Side-chain substitutions in a nanobody directed against MoxX

The starting design was a 123-residue nanobody (VHH) that could not be placed with confidence on its target, the methanol utilization control regulatory protein MoxX of Paracoccus denitrificans. All structures and effects on binding described here were computed, and none was measured in the laboratory.

Target sequence: MQAALKLQSDDARPLQILIVDDHPVVAEGWGRIIRTKTACEIASAPSASEGWRAWRQARPDLMVVDLSIGRNKIAGIRLIERLRRVDPDLPILVFTMHRSPVLARRALMFGANGIINKDSPPAEICAAFTEVARGGNYVDSRLAMQIALLNVSRPGTSAPRLTGREEEILGMITEGMSYRDIADRACISYKTVSNVSLVLKDKLGAANLADLVVKGIRYFEGD

Starting design: EVQLLESGGGLVQPGGSLRLSCAASGFTSRWYLSSWVRQAPGKGPEWVSGIIGPGGFIYYADSVKGRFTISRDNSKNTLYLQMNSLRAEDTAVYYCARQEYDSDNIGKSKFYRGQGTLVTVSS

This is the structural model for those sequences.
């Protein structure tokens, strides 16, 4: 059940917006764009854990969540899932640099209401905000088509089933990180990264690391 | 036990309308995609339309945009497909499909499909 926001029905209180993004300039950009449309107060959190804490304390009217917080491609999705476990009606807009239909589909699956790319024109950002704030959904048409094409997968040829840890490590591999850098970033042993990489090669049919990078990029692009 | 039961298929003339229903029972996850998939004689399956997650994002295949409308009634656990301006090319068995994700392991999913309902558009 999706509760309607009071965007146009009550001018007495500014909308409370929480932005979860590890780049402080994002909140400033949002403020410039959205205040031309409605009275709002914008807060920011630089991490998923701080975003969760800020949400619990303030209970904002709308969340804007970056998917790749701290170069972790699924941190935003995990935050969205956690929020949705507690609040089934919270408007959640994803604001992301990534053009991955797989990640976009996953974010929608776990409860995002809309997705907008960070390189979108300000008018489109405002449209996405407005639609999500009033309880609607927003995904641009090209991304929507790409998500729909993922759902044409045939029985017996479905995409490999990766665990959340596998997807996270694959994401870092496709960004060119070494196993040591991945181990340090994910706070796990080099051996664990190496073992997961072997599993990824097997699941994606990759002959070596270079091939795994290529197939990983295709995985996130929906190929 | 889980079930997906489609209904509303039948014979209709080109330009006509039908409304398909899919009653879901026994499902407990709130992390799911519900969709309509069709399979015409001699062809592979085609995803027609779907609703993704609790946020309710809707998508359509290009071949049906503007003519078909998907919806759901969460209180009845029912998925609908309103099909207007039907064409001979829409003749197919229409399946209700559901993909659920395990909230404890987001990499795991289960796929379910009903037995289908036949739609025949006869010129």
């Amino acid at each position: 059940m999706q509760a309607a926001l009071k965007l146009q029905s009550d001018d007495a209180r500014p909308l409370q917006i929480l932005i979860v993004d590890d780049h402080p300039v994002v909140a400033e950009g949002w403020g410039r764009i959205i205040r031309t449309k409605t009275a709002c107060e914008i807060a920011s959190a630089p991490s998923a854990s701080e975003g969760w804490r800020a949400w619990r304390q303030a209970r904002p009217d709308l969340m804007v969540v970056d998917l790749s917080i701290g170069r972790n491609k699924i941190a935003g999705i995990r935050l969205i899932e956690r929020l949705r476990r507690v609040d089934p009606d919270l408007p959640i807009l994803v604001f992301t640099m990534h053009r991955s239909p797989v990640l976009a589909r996953r974010a929608l699956m776990f409860g995002a209401n809309g997705i907008i790319n960070k390189d979108s024109p300000p008018a489109e950002i405002c449209a996405a905000f407005t639609e999500v704030a009033r309880g609607g959904n927003y995904v641009d048409s090209r991304l929507a088509m790409q998500i729909a094409l993922l759902n044409v997968s045939r029985p017996g040829t479905s995409a490999p089933r990766l665990t959340g840890r596998e997807e996270e490590i694959l994401g870092m591999i496709t960004e060119g990180m070494s196993y040591r850098d991945i181990a340090d970033r994910a706070c796990i042993s080099y051996k664990t990264v190496s073992n997961v990489s072997l599993v990824l090669k097997d699941k994606l049919g990759a002959a070596n690391l270079a091939d795994l990078v290529v197939k990983g990029i295709r995985y996130f692009e929906g190929d | 036990e889980v079930q997906l039961l489609e209904s509303g298929g039948g014979l209709v003339q080109p330009g006509g309308s039908l409304r398909l229903s899919c009653a879901a029972s026994g499902f407990t996850s709130r992390w799911y995609l519900s969709s309509w998939v069709r399979q015409a004689p001699g062809k592979g399956p085609e995803w027609v339309s779907g609703i993704i997650g609790p946020g309710g994002f809707i998508y359509y295949a290009d071949s049906v945009k503007g003519r078909f409308t998907i919806s759901r009634d969460n209180s009845k656990n029912t998925l609908y497909l309103q099909m207007n301006s039907l064409r001979a090319e829409d003749t197919a068995v229409y399946y209700c499909a559901r993909q659920e994700y395990d909230s404890d392991n987001i990499g795991k999913s289960k796929f379910y499909r009903g037995q289908g309902t036949l739609v025949t558009v006869s010129s």

Residues were numbered sequentially along each chain, without an antibody numbering scheme. Each candidate was made from, and compared with, the best design up to that point, termed the reference.

1. For the Trp31Tyr variant, predicted affinity fell relative to the starting design. The substitution gave CDR1, the first binding loop, a smaller aromatic side chain bearing a hydroxyl. Neither design had a reliable pose, so no contact could account for the decline.

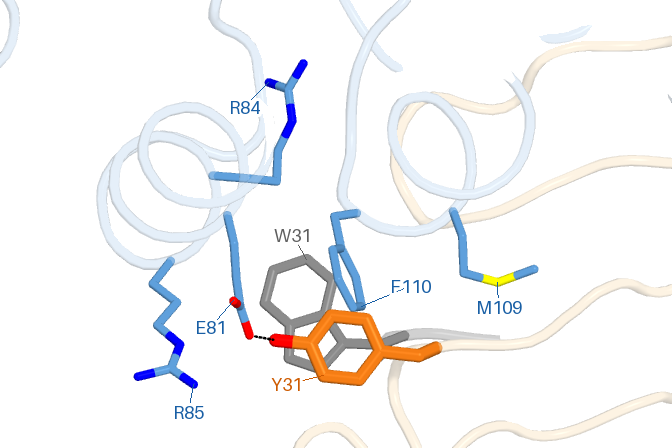
Trp31Tyr, with the old side chain in gray, the new one in orange, and target Glu81, Arg84, Arg85, Met109 and Phe110 in blue. These views use one predicted model apiece and draw its polar contacts as dashes; the description keeps to bonds found in a majority of the models.

2. When Arg30Gln was made, modelled binding went down. Glutamine kept this CDR1 position polar while removing its positive charge, and the binder's placement remained uncertain.

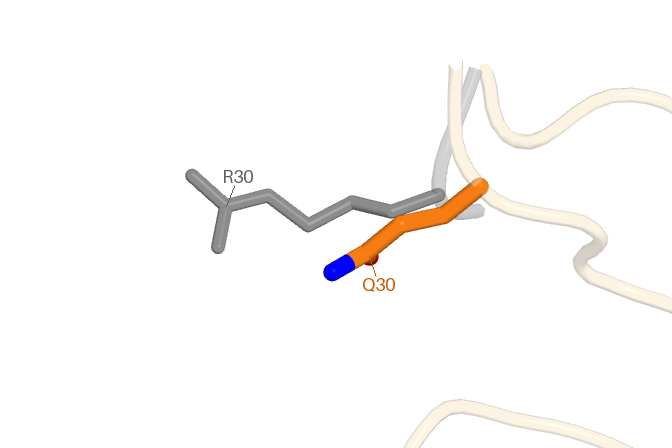
Arg30Gln, with the old binder laid onto the new pose and no target residue close enough to draw.

3. According to the prediction, Trp31Gln made the binder worse at holding the target. A flexible amide replaced the broad indole ring in CDR1, again without a dependable pose to interpret.

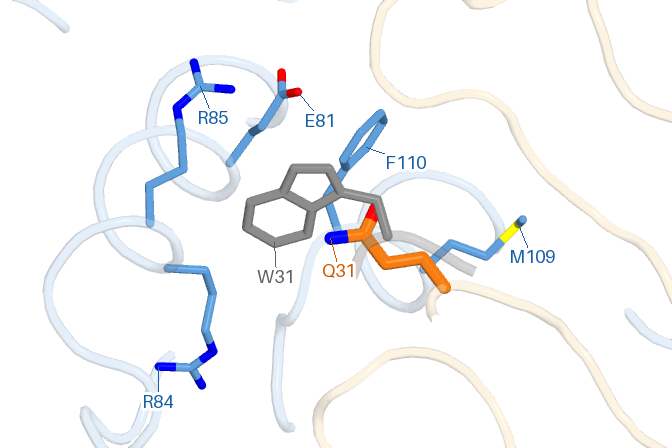
Trp31Gln, shown with target Glu81, Arg84, Arg85, Met109 and Phe110.

4. For the Gly107Pro variant, computed affinity dropped below that of the reference. Proline restricts the backbone where glycine leaves it free, which may have disfavored a useful shape of CDR3, although no trustworthy complex was available to show this.

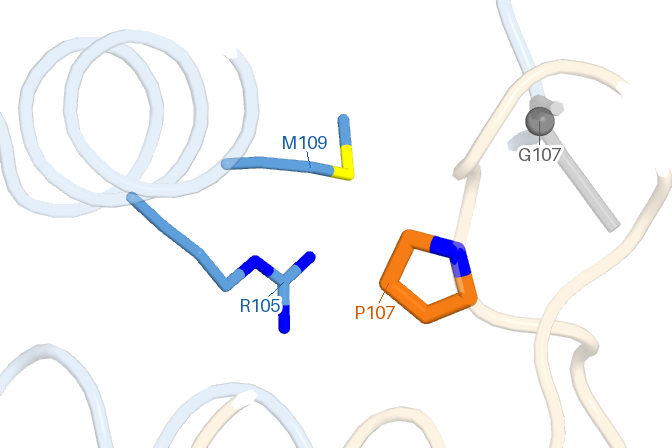
Gly107Pro with target Arg105 and Met109, the old binder superimposed on the new pose.

5. With Arg30Val/Ser103Thr in the binder, predicted binding weakened. Both substitutions introduced β-branched side chains, in CDR1 and CDR3 respectively. Their effects could not be separated, and the binding mode stayed unresolved.

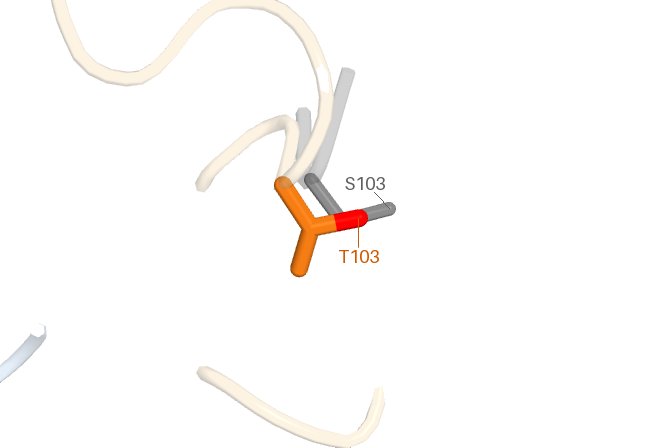
Ser103Thr, with the old binder laid onto the new pose and no target residue within drawing range.

6. Trp31Asp was predicted to loosen the binder's hold on the target. This short, acidic side chain yielded no convincing pose either. Aromatic, neutral polar and charged replacements had thus all ranked below tryptophan in the starting design.

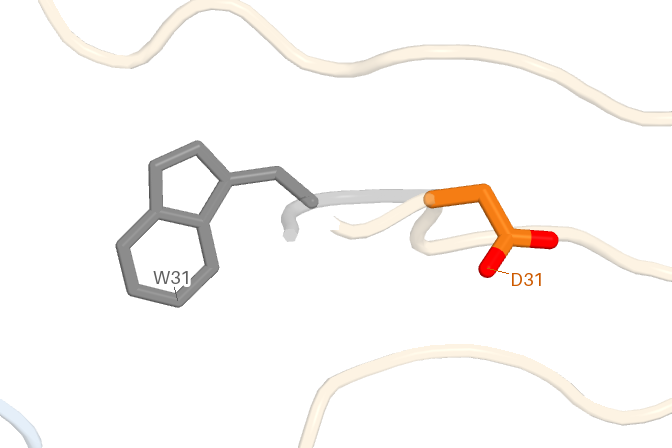
Trp31Asp, with the old binder superimposed on the new pose and no target residue near enough to show.

7. For the Tyr101Met variant, expected affinity declined. A flexible thioether replaced an aromatic ring in CDR3, with no reliable contacts to explain the result. The starting design remained the reference.

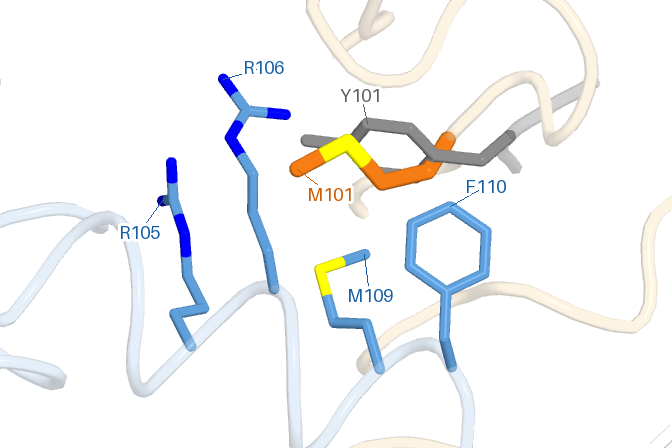
Tyr101Met, shown with target Arg105, Arg106, Met109 and Phe110.

8. When Gln99Glu/Asp104Trp was introduced into CDR3, modelled binding went up, and a defined pose emerged. Binder Glu99 formed salt bridges with target Arg105 and Arg161, whereas Trp104 had no consistent partner. Pairing a carboxylate with this basic patch was a plausible source of the gain, but neither substitution was tested alone. Both were carried forward in the new reference.

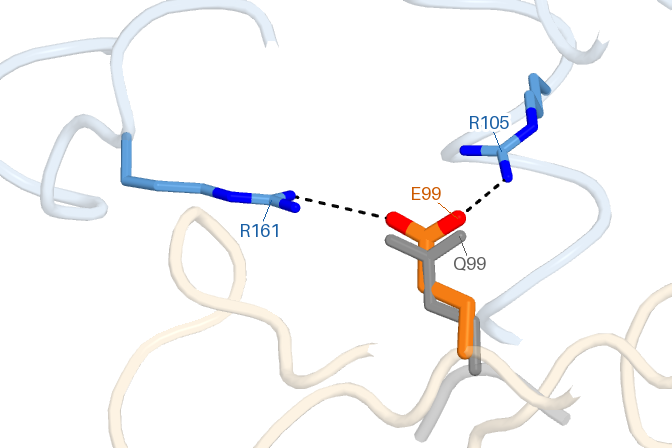
Gln99Glu, shown with target Arg105 and Arg161.

9. According to the prediction, Leu33Phe left the binder about as good at holding the target as before. In CDR1, Leu33 had rested against target Met109, and phenylalanine reached both Met109 and Asn151. Binder Phe57 and Tyr59 gained packing on target Ala144, while Arg30 and Trp31 lost theirs on target Arg85. Such gains and losses may have cancelled, and the substitution was not retained.

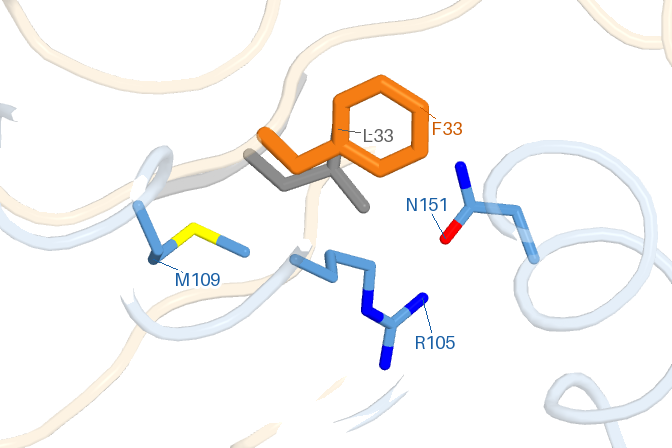
Leu33Phe, shown with target Arg105, Met109 and Asn151.

10. For the Leu33Gln variant, predicted affinity rose. Position 33 exchanged its packing against target Met109 for a hydrogen bond to target Asn151. The gain came despite lost packing of binder Pro45 on target Pro155 and of binder Tyr59 on Asn151. Since phenylalanine had reached the same asparagine without benefit, the site appeared to reward a polar partner over added bulk. This candidate became the reference.

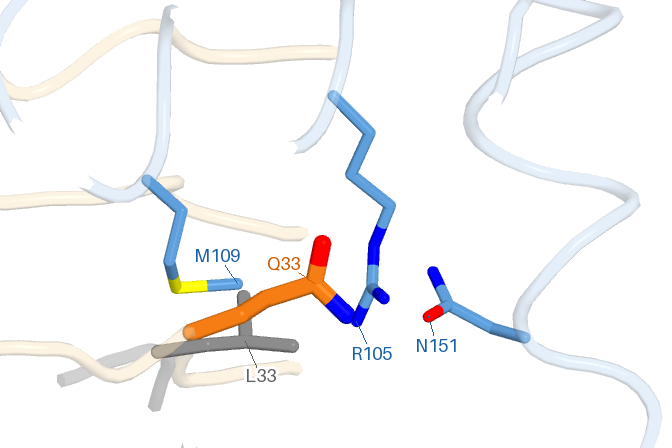
Leu33Gln, shown with target Arg105, Met109 and Asn151.

11. With Trp31Tyr/Ser109Pro, computed binding probably went down. Binder Trp31 had spanned target Glu81, Arg84, Arg85, Met109 and Phe110. Tyrosine hydrogen-bonded to Glu81 but packed only against that residue and Phe110. In CDR3, Pro109 met target Arg161 and Leu162, where serine had made no lasting contact, and the pose shifted. The smaller footprint at position 31 or the stiffened loop could have contributed, and neither substitution was kept.

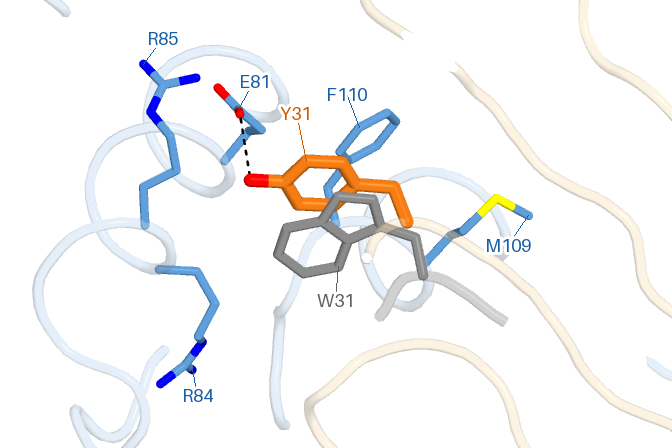
Trp31Tyr from the Trp31Tyr/Ser109Pro candidate, with target Glu81, Arg84, Arg85, Met109 and Phe110.

12. Trp31Tyr/Lys108Gly was predicted to make the binder neither appreciably better nor worse at holding the target. Tyr31 again covered less surface than tryptophan, but here it hydrogen-bonded to both target Glu81 and Arg85. In CDR3, Lys108 had lacked a stable partner, and glycine only grazed target Arg161, Thr163 and Lys203. The binder moved, bringing framework Pro45 and Trp47 onto target Pro155. Tyrosine was therefore tolerated in this combination, though the reference was unchanged.

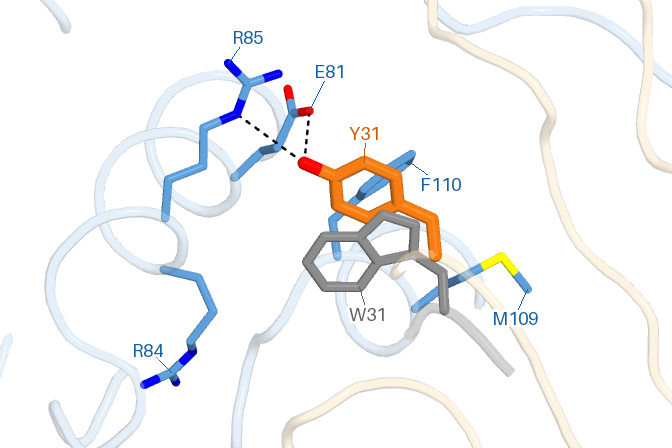
Trp31Tyr from the Trp31Tyr/Lys108Gly candidate, with target Glu81, Arg84, Arg85, Met109 and Phe110.

13. For the Lys110Phe variant, modelled affinity fell sharply, and the binder could no longer be placed reliably. Its CDR3 residue Lys110 had made no persistent contact with the target, so direct contacts did not explain the loss. An effect on the loop's conformation was one possibility.

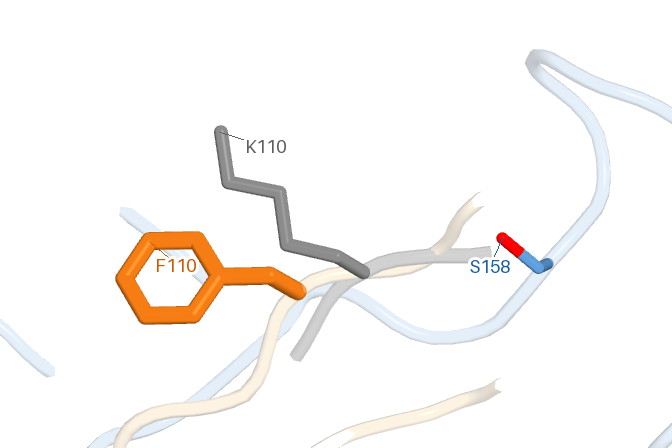
Binder Lys110Phe, shown with target Ser158.

14. When Trp31Met was made, predicted binding decreased. Methionine preserved packing against target Glu81 and Phe110 but gave up Arg84, Arg85 and Met109. As the pose shifted, binder Glu99 lost its salt bridge to target Arg105, and the backbone hydrogen bond of binder Gly55 moved from target Asn137 to Asn113. This single substitution suggested that the broad ring helped to seat the binder as a whole.

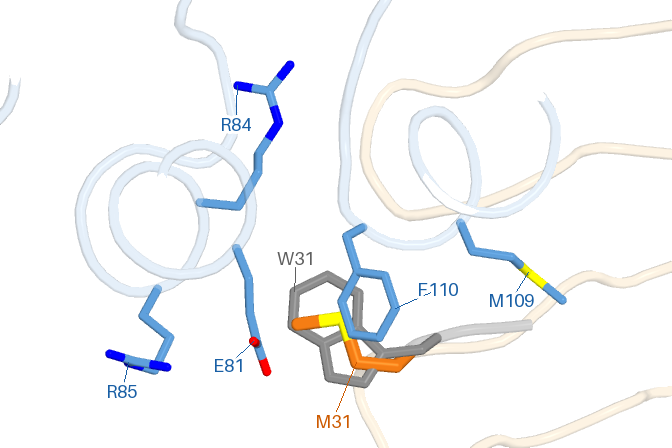
Trp31Met, shown with target Glu81, Arg84, Arg85, Met109 and Phe110.

15. According to the prediction, Ile52Met/Trp104Gln probably weakened the binder's hold. In CDR2, Ile52 had lain against target Leu108 and Met109, and methionine kept both while adding Arg105. Binder Trp104 had lacked a steady contact, and Gln104 merely brushed target Arg78. Among changes elsewhere, binder Phe57 lost its packing on target Asn137. The contacts gave no clear explanation, and both original residues were retained.

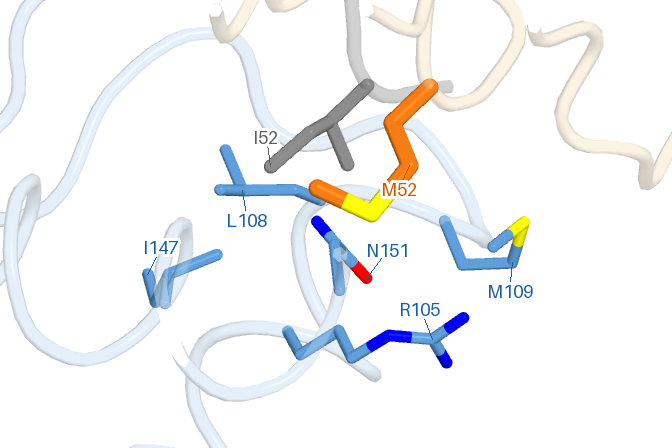
Ile52Met, shown with target Arg105, Leu108, Met109, Ile147 and Asn151.

16. For the Tyr59Ser variant, computed affinity stayed roughly level. Tyr59 in CDR2 had packed against target Ala148 and hydrogen-bonded to Asn151, whereas serine scarcely reached Asn151. The pose adjusted, and framework Val37 and Pro45 settled against target Pro155, perhaps compensating. The tyrosine appeared dispensable, but it remained in the reference.

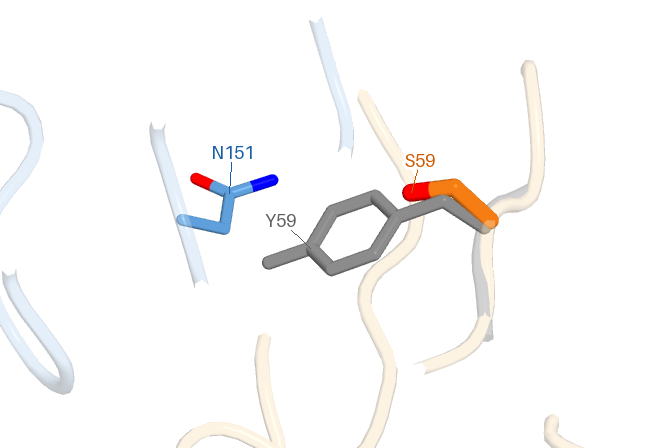
Tyr59Ser with target Asn151, the old binder laid onto the new pose.

17. With Glu99Gln/Phe111His in CDR3, expected binding probably went down. The salt bridge from position 99 to target Arg105 became a hydrogen bond. Binder Phe111 had only skimmed target Pro155, while histidine packed against and hydrogen-bonded to target Arg161. The result was consistent with a preference for negative charge at position 99, although the paired substitution prevented firm attribution. The candidate was set aside.

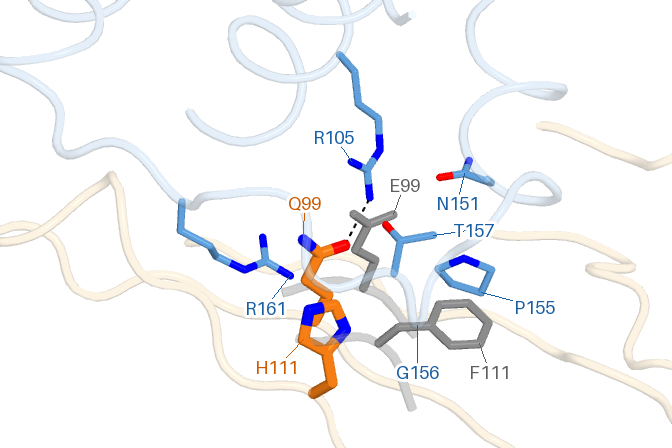
Glu99Gln/Phe111His, shown with target Arg105, Asn151, Pro155 and Arg161 among the surrounding residues.

18. Asp102Arg was predicted to make the binder better at holding the target. This CDR3 position made only marginal contact, with target Phe110 as aspartate and with target Glu81 and Arg85 as arginine. New hydrogen bonds appeared elsewhere, from binder Trp31 and the Trp104 backbone to target Glu81, and from binder Arg30 to the backbone of target Arg84. The benefit may therefore have been indirect, with the charge reversal letting the loops settle around the acidic Glu81. The substitution was retained.

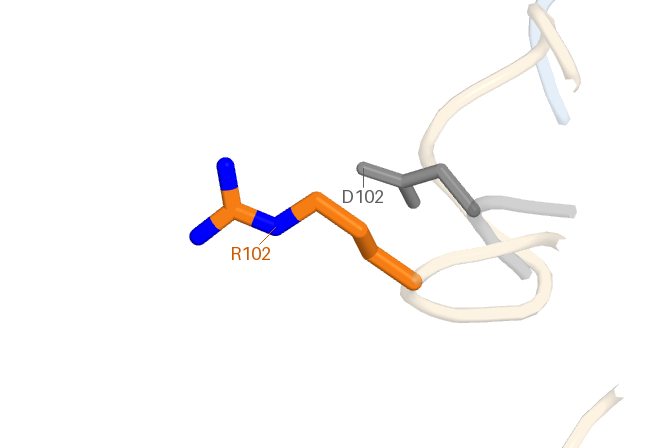
Asp102Arg, with the old binder laid onto the new pose and no target residue close enough to draw.

The best design overall was candidate 18, which carried Leu33Gln/Gln99Glu/Asp102Arg/Asp104Trp. It ranked far above the starting design in predicted binding, and its interface was modelled with moderate confidence.

Final design: EVQLLESGGGLVQPGGSLRLSCAASGFTSRWYQSSWVRQAPGKGPEWVSGIIGPGGFIYYADSVKGRFTISRDNSKNTLYLQMNSLRAEDTAVYYCAREEYRSWNIGKSKFYRGQGTLVTVSS

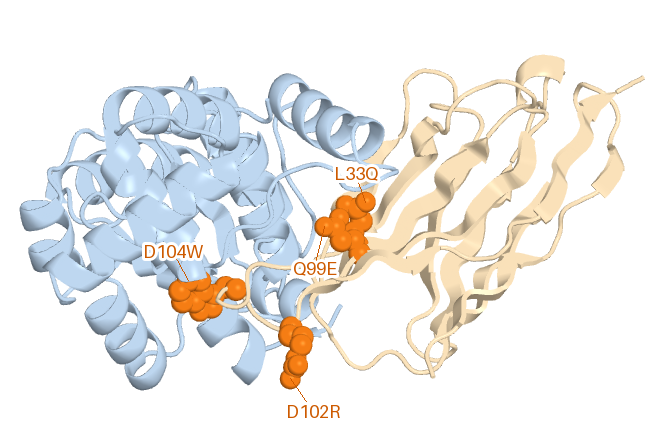
The whole final complex, with the target in pale blue, the binder in pale orange and the side chains that differ from the start as orange spheres.

Taken together, the predictions favored large aromatic and aliphatic side chains around the target's helical patch of Leu108, Met109 and Phe110. In the final model, binder Ile52, Phe57 and Tyr101 covered this patch, and Trp31 bridged from target Phe110 to Glu81, Arg84 and Arg85. Binder Trp104, initially without a steady partner, lay against target Ile74, Arg78, Glu81, Phe110 and Gly164. Framework Pro45 and Trp47 extended the interface to target Pro155. Of these binder residues, Pro45, Trp47 and Phe57 were never varied, so their importance rested on modelled contacts alone.

Around this core, the predictions favored well-matched polar groups on the binder: glutamine at position 33, which finally hydrogen-bonded to target Arg105 and Asn151, probably a carboxylate at 99 for Arg105, and arginine over aspartate at 102, near target Glu81. Added hydrophobic bulk at binder position 33 brought no predicted gain, and position 59 tolerated a small side chain. The predictions disfavored non-aromatic replacements for binder Trp31, where even tyrosine at best drew level, and most strongly the exchange of binder Lys110 for phenylalanine, which showed that a residue without steady target contacts was not necessarily free to change.